# Minibinder variants against deoxycytidine triphosphate deaminase

Target, deoxycytidine triphosphate deaminase from Alphaproteobacteria: MMHGVLPDSALRAMIARGEIAAARPVTPEQIQPASLDLRLGEVAYRIRASFLAGRGQRVETKLSDFEMHRMRLSEGAVLEKGCVYLVPLMERLALPAGLTAVSNAKSSTGRLDLLTRVITDDGTEFDRIPEGYTGPLYAEICPRSFSVLVRPGMRLNQIRFRAGQAALSDPELKALHAAEPLVSGIGHGGAVIDHGLGFSVDLRPAEGDLVGYRAKPHAGVVDLDRIAHYPASDFWEEVRTREGRIILDPGAFYILVSREAVVIPPDFAAEMAPYLAMVGEFRVHYAGFFDPGFGHGAAGGEGSRGVLEVRCHEAPFVLEHGQVVGRLVYERMAGRPERLYGAGIASNYQGQGLKLAKHFRAG

Starting minibinder, 83 residues: SIEERIEKVLKEKGLDDEEVIKDILRYIDDAGFGDSLKKMFEAMLKMADSFEEVKEVIKYFFGNLENVSEEAFEKLMKKIDEL

Computed backbone of the complex, before any changes:
Amino acid sequence: MMHGVLPDSALRAMIARGEIAAARPVTPEQIQPASLDLRLGEVAYRIRASFLAGRGQRVETKLSDFEMHRMRLSEGAVLEKGCVYLVPLMERLALPAGLTAVSNAKSSTGRLDLLTRVITDDGTEFDRIPEGYTGPLYAEICPRSFSVLVRPGMRLNQIRFRAGQAALSDPELKALHAAEPLVSGIGHGGAVIDHGLGFSVDLRPAEGDLVGYRAKPHAGVVDLDRIAHYPASDFWEEVRTREGRIILDPGAFYILVSREAVVIPPDFAAEMAPYLAMVGEFRVHYAGFFDPGFGHGAAGGEGSRGVLEVRCHEAPFVLEHGQVVGRLVYERMAGRPERLYGAGIASNYQGQGLKLAKHFRAG
Amino acid sequence: SIEERIEKVLKEKGLDDEEVIKDILRYIDDAGFGDSLKKMFEAMLKMADSFEEVKEVIKYFFGNLENVSEEAFEKLMKKIDEL
Repeated sequence: MMHGVLPDSALRAMIARGEIAAARPVTPEQIQPASLDLRLGEVAYRIRASFLAGRGQRVETKLSDFEMHRMRLSEGAVLEKGCVYLVPLMERLALPAGLTAVSNAKSSTGRLDLLTRVITDDGTEFDRIPEGYTGPLYAEICPRSFSVLVRPGMRLNQIRFRAGQAALSDPELKALHAAEPLVSGIGHGGAVIDHGLGFSVDLRPAEGDLVGYRAKPHAGVVDLDRIAHYPASDFWEEVRTREGRIILDPGAFYILVSREAVVIPPDFAAEMAPYLAMVGEFRVHYAGFFDPGFGHGAAGGEGSRGVLEVRCHEAPFVLEHGQVVGRLVYERMAGRPERLYGAGIASNYQGQGLKLAKHFRAG
Repeated sequence: SIEERIEKVLKEKGLDDEEVIKDILRYIDDAGFGDSLKKMFEAMLKMADSFEEVKEVIKYFFGNLENVSEEAFEKLMKKIDEL
């Protein structure tokens, strides 16, 4: 196996060897081309504050200090907007030497402004699994726009494993782009490669003036099992502009879309990272994993646009058309995936443009 | 084919040894390179401006492959150094 992100076949081998174990057997639906979906366990702990265990410490120890109450998830439980919860995941790891892992929210989770991050024993960073980790996994969950109804087995997080160095340098990414264009739809010289492939915001749509959606501050509860159930207008306000700019409101959450239509070739995966090193007035995206095959083979070979999940912090900020707000870090696959994004895999977002989470319907 | 294009570029860049080219193509196949990664390799070879840069591209792609032993890689690079 070469250095890179572990594909679906390698994940199956890890499960067979017990390097990934679970309270209930891992299902085929959890195994994605370049990641494994993680499942909520049976209990949610309402905690006083977000925390990391720290070196030499266990999550259980901190949990006993910060738990306010606990809830059984078996009949469904509402996680309230603005509250922080800790949920033990069904999966645990016994990583061999030479493997590291990172986690992220799934895109359906991020599109609801549902902040969720994985923590571990000994962990000093959210969503980072150190080499050789043996132990349980936990999801920290904070619904930020909508209260949500959850149940055991729901998949809000995903984990990606790496052997050695996987990320492409800018010269390598430029060589790949020259060999197989990674960006289309923005004209000559529009691609930005600077610590990854730039994502810029589209605030001048080809038709009409709809540029995005803003989460309503007092919407109802979203049952995460309901598909195409909620009228979008009950939860989202349309954002429109004819000026090619918008003012982001403090504390508000937006769904926007990239100008770039991007391609993740079969030998690569990608992860979205913020373009700005320091969080300023806003943050872009919660769910950042892009699978091998994203946008590959889309109609006319033009790629797929990225959905941008934007939260404005404490001060208003002017966002302008074409502003680069994030970047894709491309990573080599350690082996070719048996399945690609969208091909024979249930996917809600293949071929996407500006689109709300799967729970909503037009109206 | 992409393999034929890679062979051609290697020869044009001065790596004109049938055994070395055969080994490189075998390593690509054994490592399970897909078309996109092969195209990236071709592009990086084309961008190389000297034989030393060609060697660095080869080291980048093959120097840390788990399916190529350190001994096999060192032998490959020794053959290349003799060209």

All structures and binding outcomes here were computed, not measured.

1. The first design changed binder Glu66 to Gly. This loop glutamate had rested against target Met1 and hydrogen-bonded to its backbone. The binder bearing Gly66 was predicted to perform about like the starting design, which was retained. Glycine made a backbone-to-backbone hydrogen bond with target Met1, which may have made up for the missing side chain, and binder Leu37 gained contact with target Arg332.

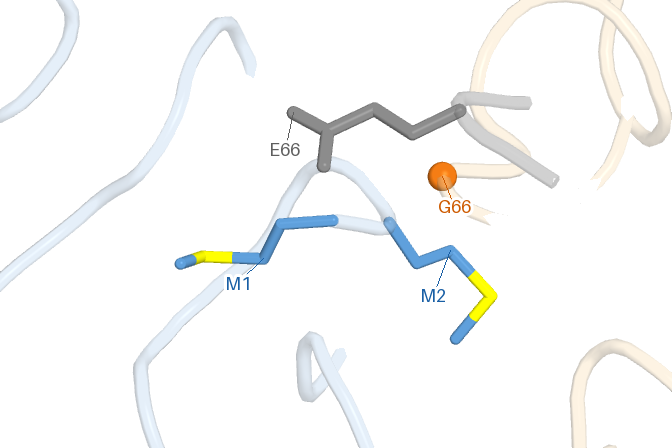
Binder Glu66 to Gly beside target Met1 and Met2, with the old side chain in gray, the new residue in orange and target residues in blue. Throughout, dashed lines are the polar contacts of just the one model drawn; the text goes by what most predictions agree on, which may be fewer bonds.

2. Binder Leu65, which touched target Met2 from helix 4, was changed to Trp. The substitution left predicted binding essentially as it was and was not kept. Tryptophan reached both Met2 and Arg332 of the target, but binder Leu37 lost its own contact with that methionine, so the larger ring may simply have traded one contact for another.

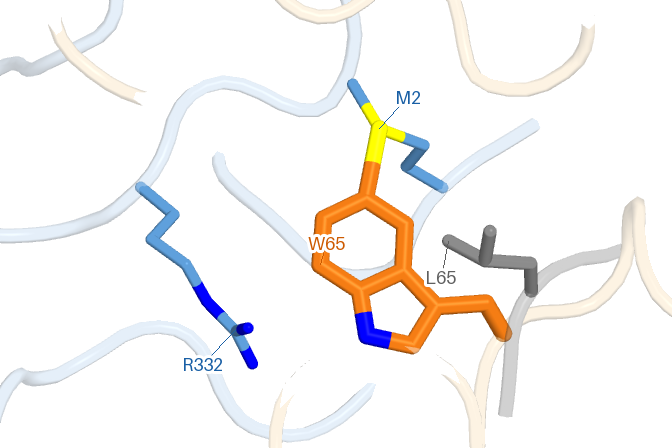
Binder Leu65 to Trp, with target Met2 and Arg332.

3. In helix 3, binder Ser36 was changed to Leu. Serine had hydrogen-bonded to target Glu180 and lain against target Asp267 and Phe268, with a backbone hydrogen bond to the aspartate. Predicted binding weakened relative to the best design so far, and serine stayed. The variant could not be placed reliably on the target. One likely cost was that leucine's side chain cannot donate a hydrogen bond to a carboxylate.

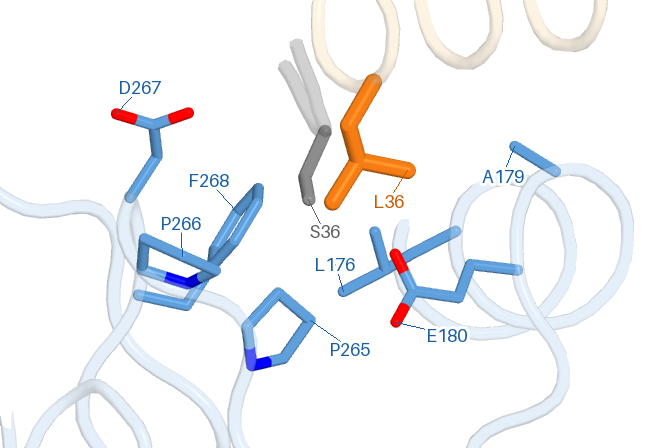
Binder Ser36 to Leu, with target residues including Glu180, Asp267 and Phe268.

4. Binder Gly34, a loop residue whose backbone hydrogen-bonded to target Asp267, was changed to Lys. This amounted to a downgrade in predicted binding and was dropped. No dependable binding arrangement emerged. Although lysine might seem a good partner for an aspartate, the loop may have needed glycine's small size or backbone freedom.

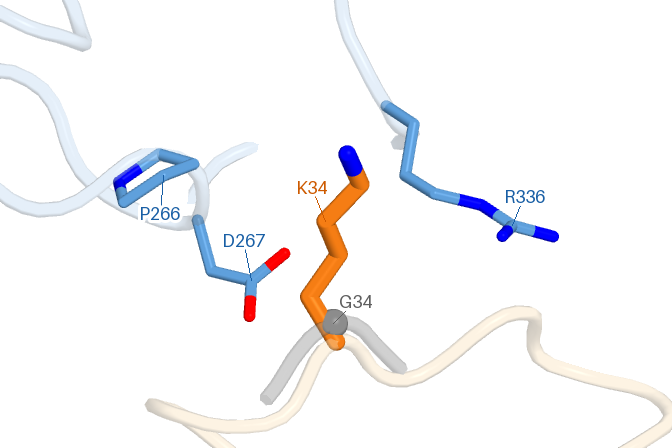
Binder Gly34 to Lys, with target Pro266, Asp267 and Arg336.

5. Binder Leu37 in helix 3 was changed to Tyr. Leucine had touched target Met2, Asp267 and Phe268, and its backbone had hydrogen-bonded to the aspartate. Against the best design so far, the predicted outcome was a gain, and Tyr37 was carried forward. Tyrosine kept those interactions and added target Arg332, while binder Lys39 formed a salt bridge with target Glu180. Aromatic rings often pack well against arginine, so the new contact and the salt bridge may both have helped.

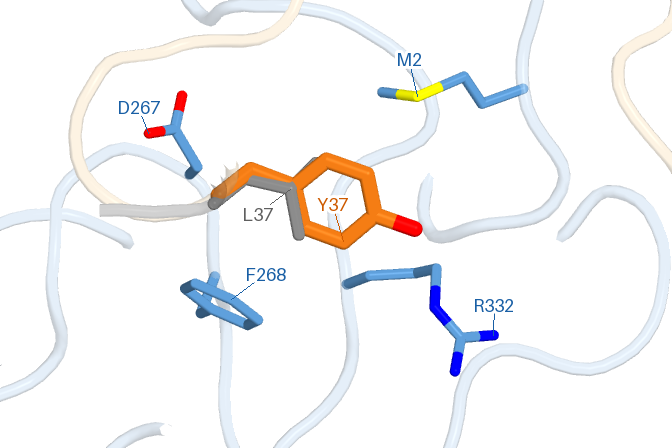
Binder Leu37 to Tyr, with target Met2, Asp267, Phe268 and Arg332.

6. Farther along helix 3, binder Met47 was changed to Ala. Methionine had leaned on Ala175 in a target helix. The binder bearing Ala47 was predicted to underperform the best design so far, so methionine remained. Its position on the target was uncertain, but alanine was probably too short to preserve this nonpolar contact.

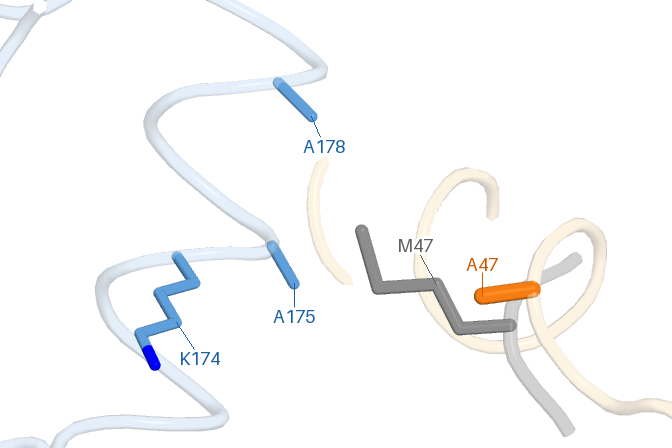
Binder Met47 to Ala, with target Lys174, Ala175 and Ala178.

7. Binder Lys39, the helix 3 residue that lay against target Glu180 and formed a salt bridge with it, was changed to Tyr. The substitution sharply reduced predicted binding and was discarded. The modelled complex was too uncertain to show new contacts. Replacing a flexible, positive side chain with a bulky neutral ring presumably removed a useful attraction to the glutamate.

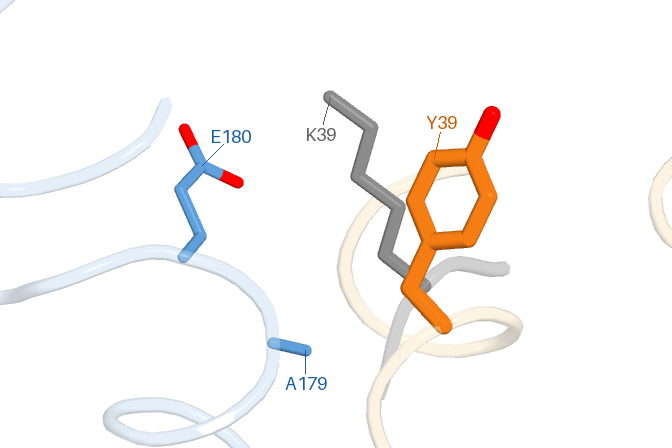
Binder Lys39 to Tyr, with target Ala179 and Glu180.

8. This design combined binder Ser36 to Val with Asn64 to Gln. Serine had contacted target Glu180, Asp267 and Phe268, while the asparagine, in helix 4, had touched target His3. Binding was predicted to be weaker than for the best design so far, and neither substitution was kept. No trustworthy placement was found. Valine, like leucine, could not replace serine's side-chain hydrogen bond, although its effect could not be separated from that of Gln64.

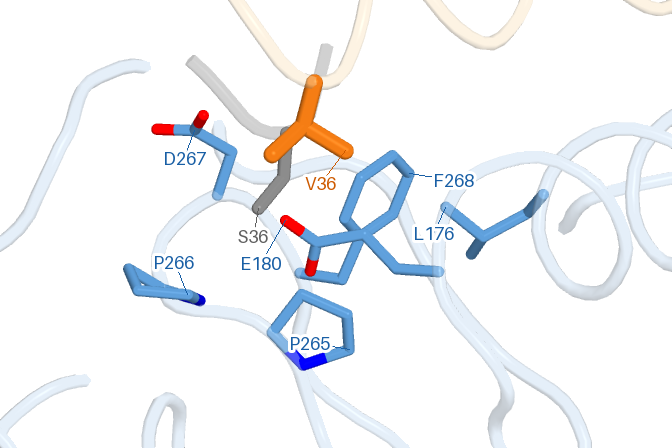
Binder Ser36 to Val, with target residues including Glu180, Asp267 and Phe268.

9. Binder Glu66 to Gly was tried again, now alongside Tyr37. In this background the loop glutamate touched target Met1 without hydrogen-bonding to it. The substitution counted as an upgrade to predicted binding and was carried forward. Glycine only grazed target Met1, Met2 and His3. Binder Met40 gained contact with target Ala175, binder Asn64 exchanged packing against target His3 for a backbone hydrogen bond, and binder Tyr37 stopped packing against target Asp267. The glutamate may have had less to contribute here than in the starting design, where its removal had been neutral.

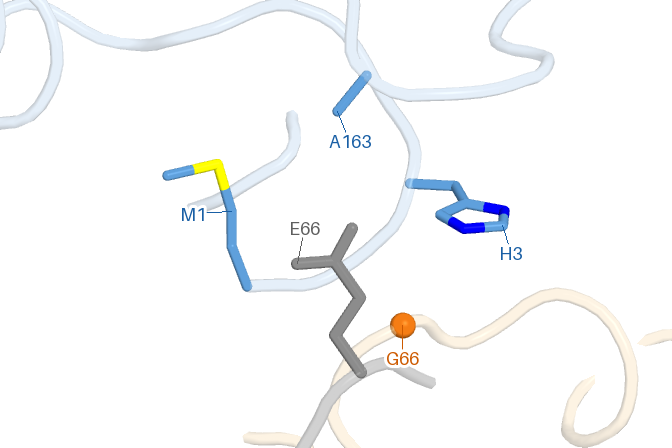
Binder Glu66 to Gly, with target Met1, His3 and Ala163.

10. Two neighbors in binder helix 3 changed together, Ser36 to Glu and Tyr37 to Asp. Serine had hydrogen-bonded to target Glu180, tyrosine had touched target Met2, Phe268 and Arg332, and both had backbone hydrogen bonds to target Asp267. Compared with the best design so far, the predicted result was a large loss, and the pair was dropped. The binder had no well-defined position. The new carboxylates were probably repelled by target Glu180 and Asp267, and losing the ring's packing may have added to the cost.

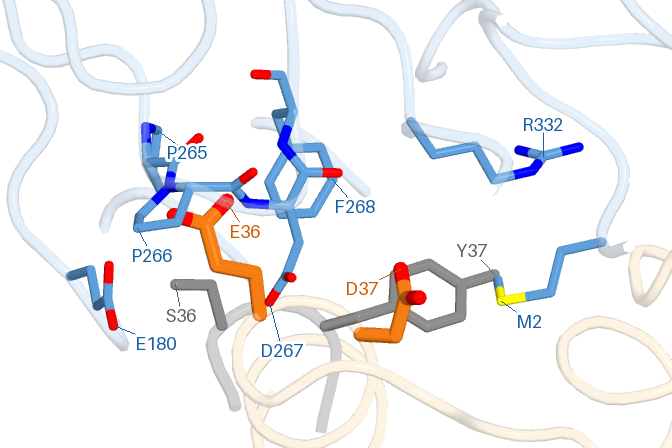
Binder Ser36 to Glu and Tyr37 to Asp, overlaid on the earlier design's pose, with target residues including Glu180, Asp267, Phe268 and Arg332.

11. Binder Met47 to Asp was paired with Asn67 to Trp. Methionine had touched target Ala175, and the loop asparagine had touched target Met1. The binder bearing both was predicted to fall far short of the best design so far and was set aside. Aspartate found no steady partner, while tryptophan lay against target Met2. Binder Met44 lost contact with target Ala175, and binder Tyr37 regained packing against target Asp267. As with Ala47, lost nonpolar contact with the target helix was a plausible cause, though the tryptophan may have contributed.

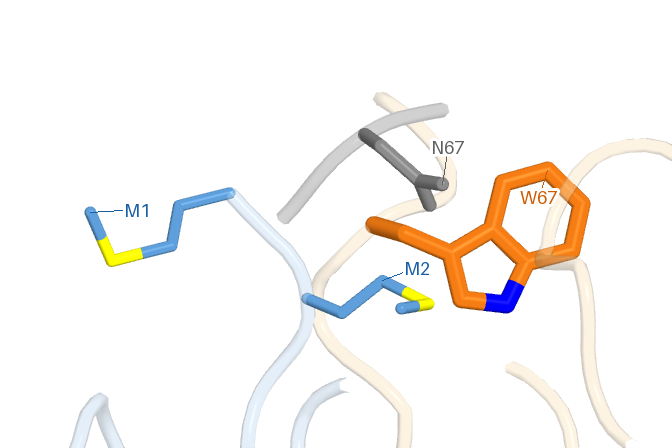
Binder Asn67 to Trp, with target Met1 and Met2.

12. Binder Phe33, a loop residue resting on target Met2, was changed to Leu. The substitution boosted predicted binding and was kept. Leucine touched the same methionine. Hydrogen bonds appeared from binder Tyr37 to target Arg332 and from binder Asn64 to target Glu172, while binder Met44 lost contact with target Ala175. The local contact did not explain the gain, but a smaller side chain may have let the binder settle differently.

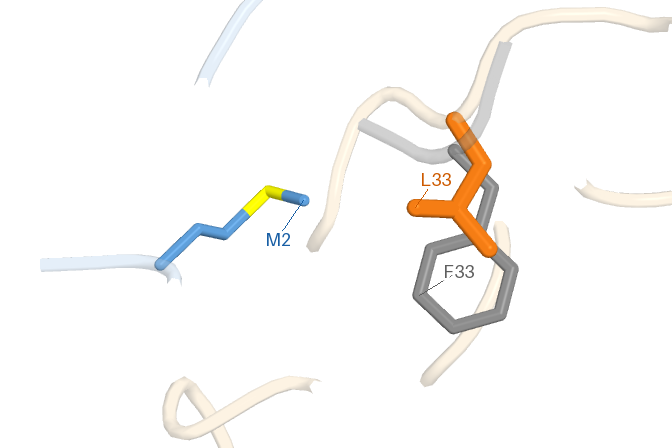
Binder Phe33 to Leu, with target Met2.

13. This design changed binder Ser36 to His and returned Tyr37 to Leu. Serine had still hydrogen-bonded to target Glu180, and tyrosine had touched target Asp267, Phe268 and Arg332, hydrogen-bonding to the arginine. Predicted binding improved relative to the best design so far, and both substitutions were carried forward. Histidine kept the hydrogen bond to target Glu180 and packed against that residue, Pro265, Pro266 and Asp267. Leucine retained tyrosine's packing partners and made a backbone hydrogen bond to target Asp267. Binder Lys39 lost its salt bridge, and binder Asn64 its hydrogen bonds to the target. Histidine plausibly suited the site by offering both a donor and a broad ring, but neither substitution was tested alone in this background.

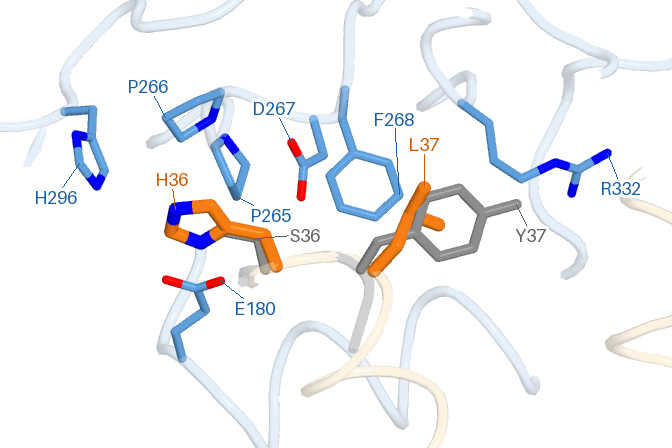
Binder Ser36 to His and Tyr37 to Leu, with target residues including Glu180, Pro265, Pro266, Asp267, Phe268 and Arg332.

14. Binder Met40 to Arg was combined with Tyr60 to Phe. From helix 3, methionine had nestled among target Leu168, Glu172, Ala175, Leu176 and Phe268. From helix 4, tyrosine had hydrogen-bonded to target Ser169 and Glu172. The pair was a major downgrade to predicted binding and was not kept. No reliable complex was obtained. Arginine probably brought charge into a largely nonpolar patch, and phenylalanine lacked the hydroxyl for those hydrogen bonds, so either or both could have been responsible.

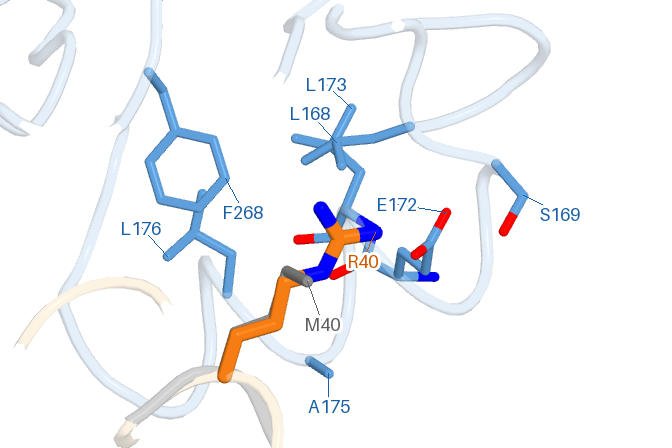
Binder Met40 to Arg, overlaid on the earlier design's pose, with target residues including Leu168, Glu172, Ala175, Leu176 and Phe268.

Design 13 was the best overall, with a confidently modelled interface and far better predicted binding than the start. It differed from the start by Phe33 to Leu, Ser36 to His and Glu66 to Gly.

Final sequence: SIEERIEKVLKEKGLDDEEVIKDILRYIDDAGLGDHLKKMFEAMLKMADSFEEVKEVIKYFFGNLGNVSEEAFEKLMKKIDEL

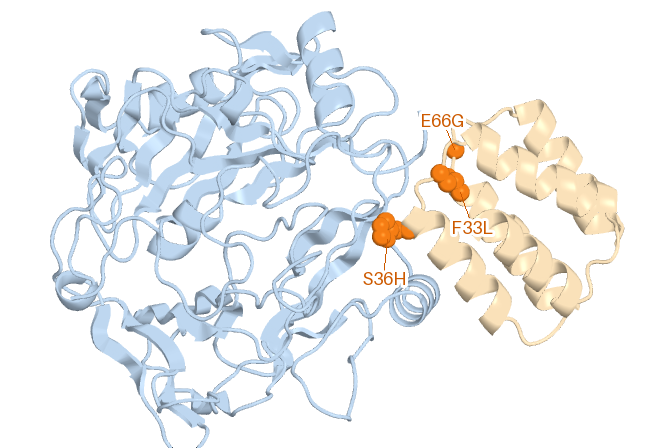
The whole final complex, with the target in pale blue, the binder in pale orange and the side chains that differ from the start as orange spheres.

The predictions favored an interface carried by binder helix 3. Position 36 did best with a hydrogen-bond donor for target Glu180, either serine or, in the best design, histidine. Position 37 accepted leucine or tyrosine against target Phe268 and Arg332. Long nonpolar side chains at binder positions 40 and 47 covered the target helix around Ala175, and lysine was preferred to tyrosine at binder position 39, although the best design lacked its salt bridge.

Outside that helix, the predictions favored binder Leu33 against target Met2, glycine at 34 and, depending on the background, glycine at 66. The best design also kept binder Tyr60 hydrogen-bonded to target Ser169 and Glu172. Among single binder substitutions, the predictions disfavored Lys34, Leu36, Tyr39 and Ala47. They also disfavored Val36 with Gln64, Glu36 with Asp37, Asp47 with Trp67, and Arg40 with Phe60, each judged only as a pair.